A phenylalanine lies exposed on a strand of the ribosome-associated translation inhibitor RaiA, amid tyrosines and charged side chains. This surface is the target for an 80-residue minibinder. Every structure and binding outcome here is a model's prediction, and none comes from an experiment.

The target's sequence: MQHTDHISGIKINIEAVDITIGDDVKDTIRKVITRLSRFYDRIEWADIYLEDKKEKSTKQKQVSIRLGIPGKDPFASEYGDDFHALLTDVEDKLQKQLERR

The starting binder's sequence: MISFDEFLQEAFEEGERYLEENGTTDTRAAAREAIEYALEENPGFDFADFEHEEAEPGDAEPYAFVYVVFKLRNALERRA

Predicted starting complex, target first:
């Protein structure tokens, strides 16, 4: 599923592979990007990749986020069983990368 | 040996060729095949050499895949 949205002037591009993401996951994505934008005000876009490899028995879900900022683009990827937890884990990694800027 | 940026550009260009030649919009399949092609064309290239500069350890390959997927998606959108 491809989805494009805008939050506070930030273009949000979502690629959800072999899943339909629900409103609760979309809300978590919006909250993650909003929190990052309050921390770092020059985020221009976010590419958000979500996948669920249903053939796996554990750690079947993936969340990866790449942020568009001036300079090198921060990126983080996490694997697990819950998209909400993964989005939070990825957010923490991205915040640490933004702090180094 | 090519740079990481040059590898990504080569993979993106091959991914575009894959989409056109196969008449498909499957950006995930195209990115997978394109990265395999770029690795075959650059046998000295190793994602591990770029882990310190581009990403956390182990993140360079996922970075490349996601990068190419979204670059191909953007290319398809421009043509639509």
């Amino acid at each position: 599923m491809q989805h494009t949205d805008h939050i506070s002037g930030i273009k949000i591009n979502i690629e959800a592979v072999d899943i339909t993401i629900g409103d609760d996951v979309k809300d978590t994505i919006r909250k993650v990007i909003t929190r990052l934008s309050r921390f770092y005000d020059r985020i221009e876009w976010a590419d958000i990749y979500l996948e669920d490899k249903k053939e796996k028995s554990t750690k079947q879900k993936q969340v990866s986020i790449r942020l568009g900022i001036p300079g090198k683009d921060p990126f983080a990827s996490e694997y697990g069983d819950d998209f909400h937890a993964l989005l939070t884990d990825v957010e923490d990694k991205l915040q640490k990368q933004l702090e180094r800027r | 040996m090519i740079s990481f940026d040059e590898f990504l550009q080569e993979a993106f260009e091959e991914g575009e060729r894959y989409l056109e030649e196969n008449g498909t919009t499957d950006t995930r399949a195209a990115a997978r095949e394109a990265i395999e092609y770029a690795l075959e064309e650059n046998p000295g290239f190793d994602f591990a050499d770029f882990e310190h500069e581009e990403a956390e350890p182990g993140d360079a390959e996922p970075y490349a895949f996601v990068y190419v997927v979204f670059k191909l998606r953007n290319a398809l959108e421009r043509r639509a």

Each mutant is made from, and compared with, the best design so far, called the baseline.

What happens when the binder's third helix takes Tyr67Gln, Phe70Lys and Arg73His together? The result is a large predicted loss. In the baseline, Tyr67 rests on the target's Arg66, Phe70 covers its Asn13, Glu15, Asp47 and Ile48, and Arg73 forms a salt bridge with its Glu15 and hydrogen bonds to its backbone. The mutant cannot be placed reliably, and no single mutation can be blamed.

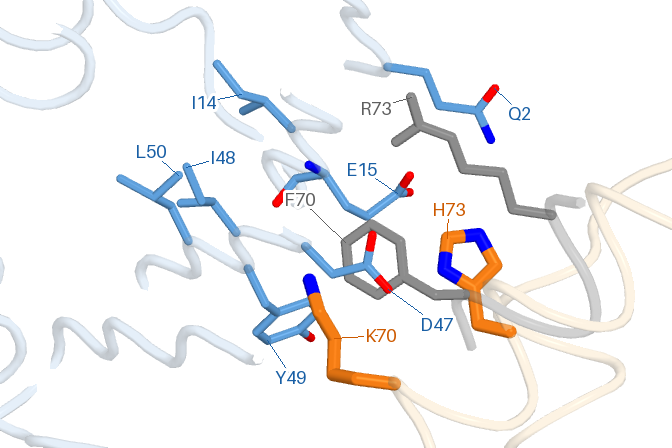
Phe70Lys and Arg73His are overlaid on the baseline pose near target Glu15 and Asp47, with old side chains gray, new ones orange and target residues blue. In every panel, a dashed line is a polar contact in that particular model; the text goes by what most predictions agree on, which may be fewer bonds.

How do Arg28Tyr, Pro62Val and Tyr63Val fare? They are predicted to be very harmful. Arg28, in the binder's second helix, pairs with target Asp18, while Pro62 and Tyr63 lie against the target's exposed Phe75. Losing the charge pair or the packing could matter, but the mutant has no dependable pose to inspect.

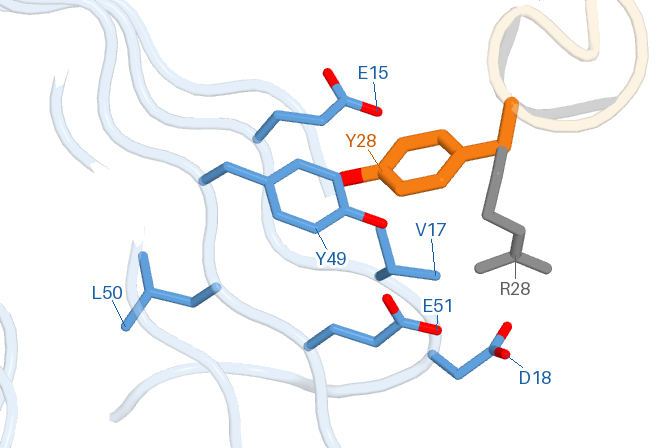
Arg28Tyr is overlaid on the baseline pose near target Val17, Asp18 and Glu51.

What does Asn74Glu do in the third helix? It is predicted to be harmless, with no real benefit. Neither side chain keeps a contact with the target, which probably explains why the added charge matters so little.

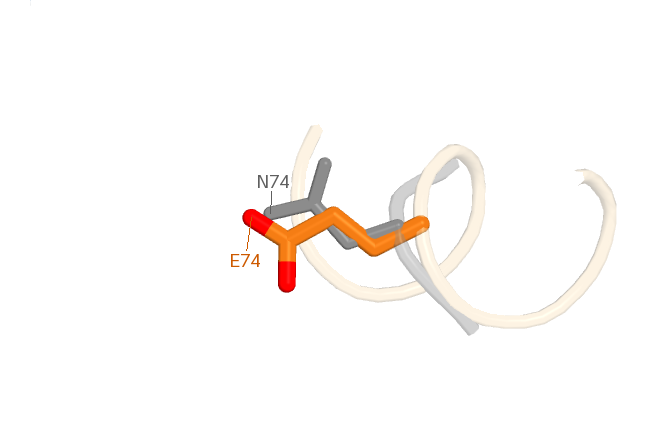
Asn74Glu is shown with no target residue near enough to draw.

And Pro62Tyr on its own? It brings a predicted loss. The tyrosine trades proline's contact with target Phe75 for the target's Tyr49 and Gln62, hydrogen bonding to the latter. Binder Asp59 also leaves Phe75, while binder Glu54 gains a salt bridge to target Arg100. The new contacts apparently do not repay the lost packing.

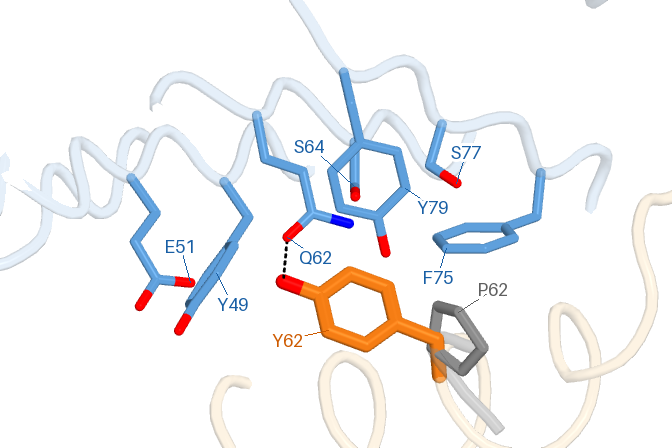
Pro62Tyr is shown with target Tyr49, Gln62 and Phe75.

What comes of pairing Pro62Val with Phe70Trp? A large loss is predicted. The original residues sit on target Phe75 and the patch around target Ile48, respectively, and the mutant's placement is uncertain. Tryptophan may be too bulky for that patch, though the valine could equally be responsible.

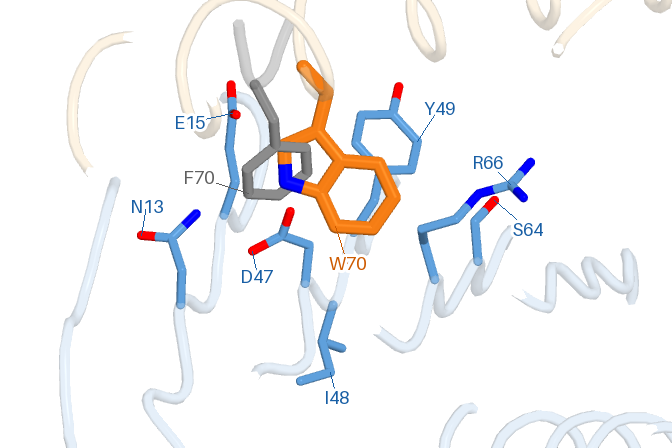
Phe70Trp is shown with target Asn13, Glu15, Asp47 and Ile48.

How does the binder respond to Glu54Leu and Glu77Tyr? The prediction is essentially unchanged, so the starting design remains the baseline. Loop position 54 switches from target Lys72 to Phe75, and binder Ala55 reaches target Gln97, perhaps an even exchange. Position 77 gives up only a faint touch on target Gln2.

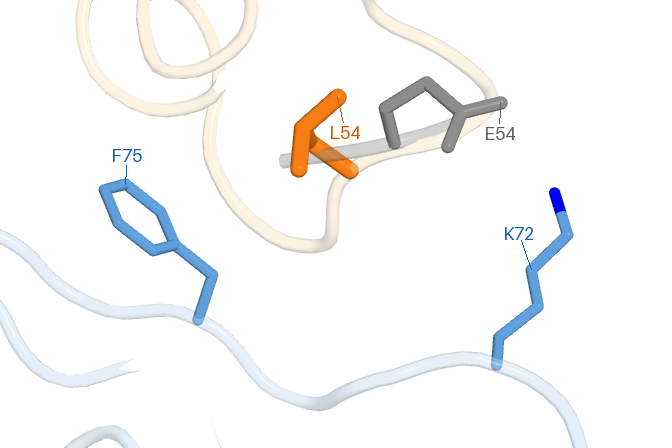
Glu54Leu is shown with target Lys72 and Phe75.

What about Glu53Gly with Pro62Asp? This is a predicted gain, and the mutant becomes the baseline. Asp62 keeps proline's contact with target Phe75 and adds hydrogen bonds to the target's Ser77 and Tyr79, whose hydroxyls suit a carboxylate. In the binder's loop, Glu53 only grazes target Lys72, and glycine holds no steady contact. The aspartate is the likelier cause, but the mutations are not tested separately.

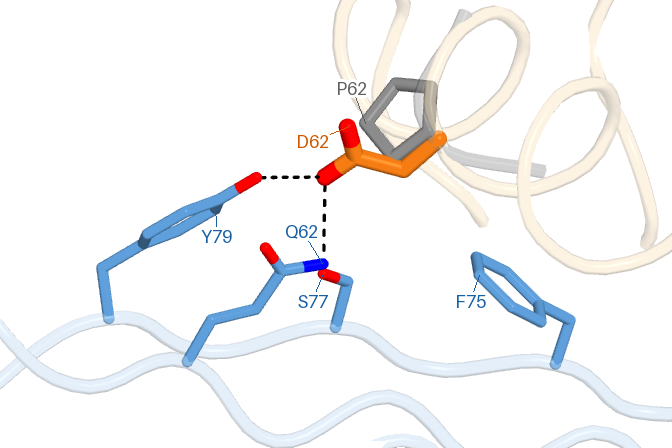
Pro62Asp is shown with target Phe75, Ser77 and Tyr79.

Where do Arg28Ala, His52Ala and Glu54Asp lead? Together they are predicted to be helpful, and all are carried forward. Position 54 leaves target Gln97 to lie against the target's Lys72, form a backbone hydrogen bond with its Asp73 and pair with its Arg101. Ala28 keeps target Val17 but gives up arginine's salt bridges, and Ala52 loses only a marginal contact. Binder Thr27 and Val69 also reach target Glu15. The shorter acid may seat the loop better, though the credit belongs to the set.

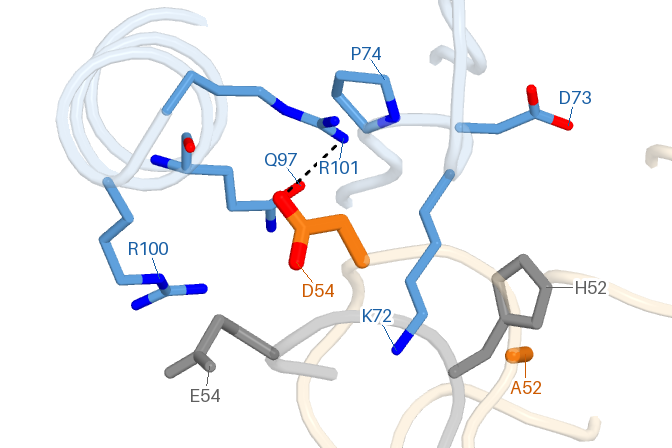
Glu54Asp and His52Ala are shown near target Lys72, Asp73 and Arg101, with the old binder overlaid on the new pose.

What follows from Tyr67Gly? The mutation is predicted to be harmful. Tyrosine lies against target Arg66, which glycine scarcely reaches, and glycine also tends to destabilize helices. Either effect could outweigh the contacts gained elsewhere, including a salt bridge from binder Glu51 to target Lys72.

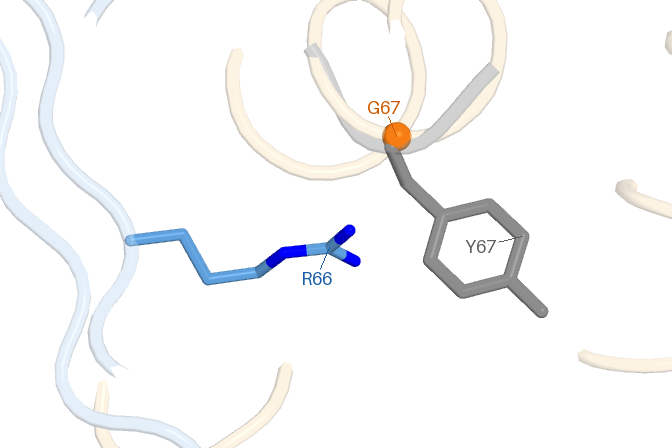
Tyr67Gly is shown with target Arg66.

How does Phe70Asp compare with the baseline? It gives a large predicted loss. The ring that covers the target's Asn13, Glu15, Asp47 and Ile48 is gone, and no trustworthy pose emerges. A short acid probably both leaves that patch uncovered and repels its carboxylates.

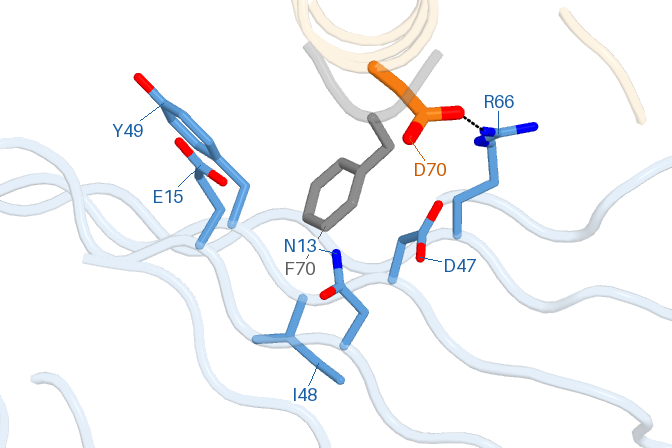
Phe70Asp is shown with target Asn13, Glu15, Asp47 and Ile48.

What is the effect of Asp59Glu, early in the third helix? A gain is predicted, and the mutation joins the baseline. Like aspartate, glutamate touches target Phe75, but it also hydrogen bonds to the backbone of target Ser77 and forms a salt bridge with target Lys93. The charge is the same, so the benefit seems to come from the reach of an extra methylene.

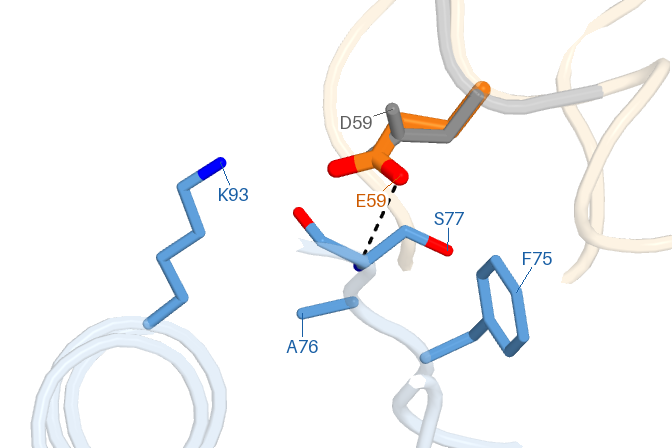
Asp59Glu is shown with target Phe75, Ser77 and Lys93.

What if Thr27Asn comes with Phe70Lys? The predicted loss is large. Asn27 drops threonine's hydrogen bond to target Glu15. Lys70 pairs with target Asp47, but abandons the rest of the ring's patch and brings a like charge near target Arg66, which binder Tyr67 no longer contacts. A salt bridge seems a poor substitute for the ring, although Thr27Asn may share the blame.

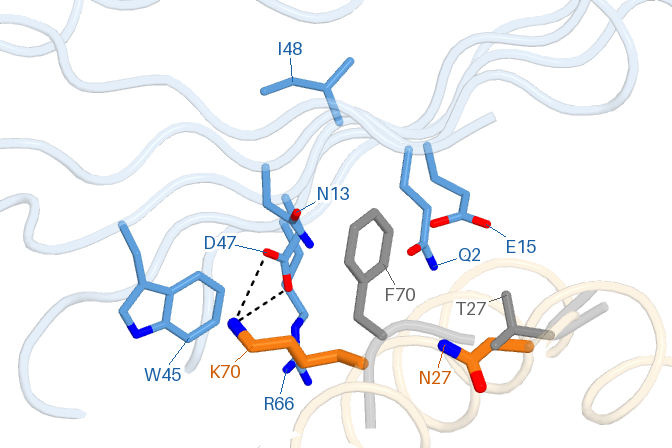
Phe70Lys and Thr27Asn are shown with target Glu15, Asp47 and Arg66.

What do Ala38Val, in the second helix, and Ala48Ser, in a loop, bring? They are predicted to be neutral and are not kept. Neither position steadily engages the target before or after.

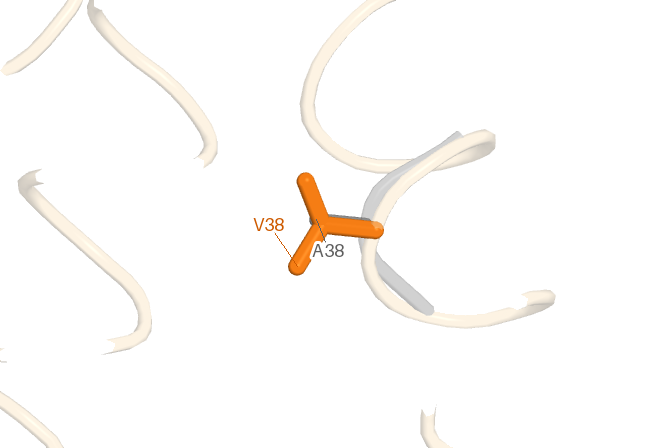
Ala38Val is shown without target residues, as none lies close by.

How do Glu59Asp and Val66Ile turn out? The pair is predicted to be harmful. Shortening residue 59 removes its bonds to target Ser77 and Lys93, while Ile66 keeps valine's contacts with target Tyr49 and Phe75 and adds target Ser64. Undoing the earlier gain could explain the result, so isoleucine's own effect stays unclear.

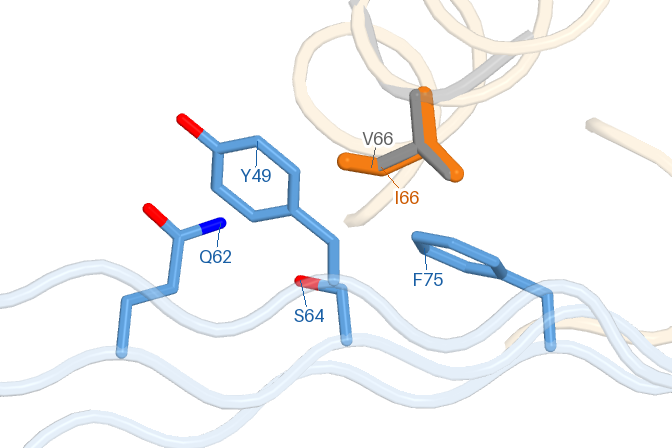
Val66Ile is shown with target Tyr49, Ser64 and Phe75.

What happens with Gly53Glu, Asp54Glu and Asp62Pro? Restoring these starting residues causes a large predicted loss. Pro62 still meets target Phe75 but cannot hydrogen bond to target Ser77 and Tyr79, and Glu54 loses the links to target Asp73 and Arg101. Glu53 gains a backbone hydrogen bond with target Lys72, apparently too little to replace that polar network.

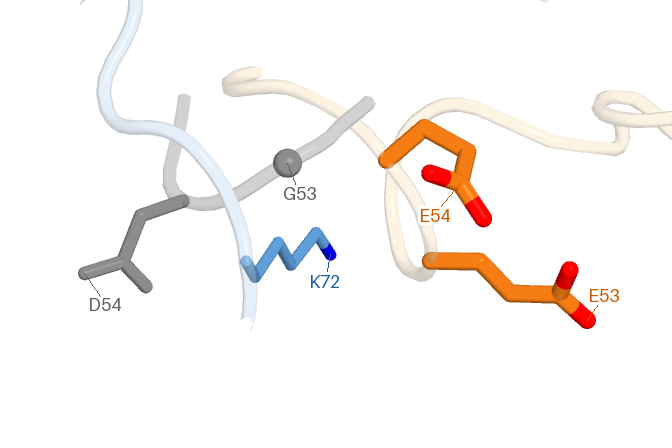
Asp54Glu and Gly53Glu are shown near target Lys72, with the old binder overlaid on the new pose.

And what of Val66Ala? It is predicted to be very harmful. Valine spans the target's Tyr49 and Phe75, and with alanine the binder finds no convincing pose. Trimming the branched side chain probably leaves a gap in the hydrophobic center of the interface.

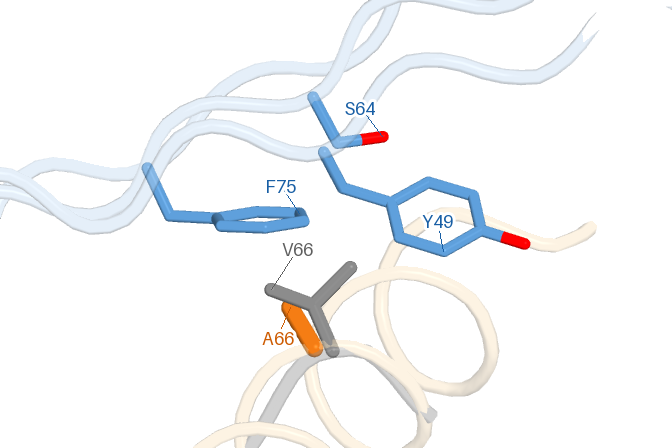
Val66Ala is overlaid on the baseline pose near target Tyr49, Ser64 and Phe75.

The best design overall carries Arg28Ala, His52Ala, Glu53Gly, Glu54Asp, Asp59Glu and Pro62Asp. It represents a large predicted gain over the start, and its interface is modelled with confidence.

Its sequence: MISFDEFLQEAFEEGERYLEENGTTDTAAAAREAIEYALEENPGFDFADFEAGDAEPGEAEDYAFVYVVFKLRNALERRA

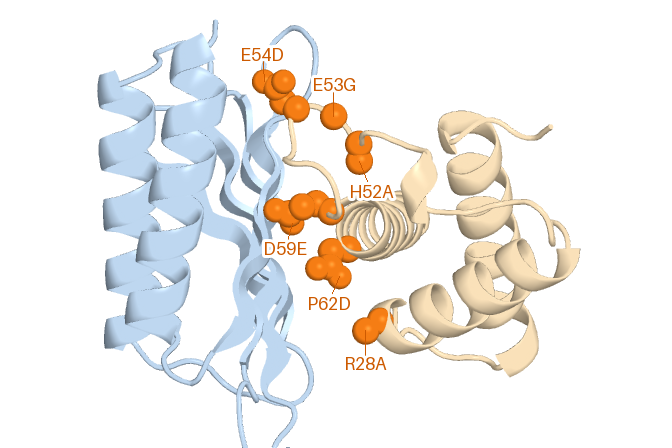
The final complex has the target in pale blue and the binder in pale orange, with side chains that differ from the start as orange spheres.

What, then, does RaiA want from a binder? The predictions favor a helix laid across its strands, with a branched hydrophobic residue, Val66, against target Tyr49 and Phe75, and a phenyl ring, Phe70, over the patch around target Ile48. Binder Tyr67 is preferred to glycine beside target Arg66. Binder Tyr63 and Arg73 also look worth keeping, though they are changed only alongside other residues.

Around this core, the predictions favor acids of suitable length. The longer Glu59 reaches target Lys93 and, on the evidence of combined mutations, Asp62 suits target Ser77 and Tyr79 while Asp54 suits target Arg101. They weigh against shrinking binder position 66, putting a charge at 70 or placing a bulky tyrosine at 62, and they show little to gain from the mutations tried away from the interface.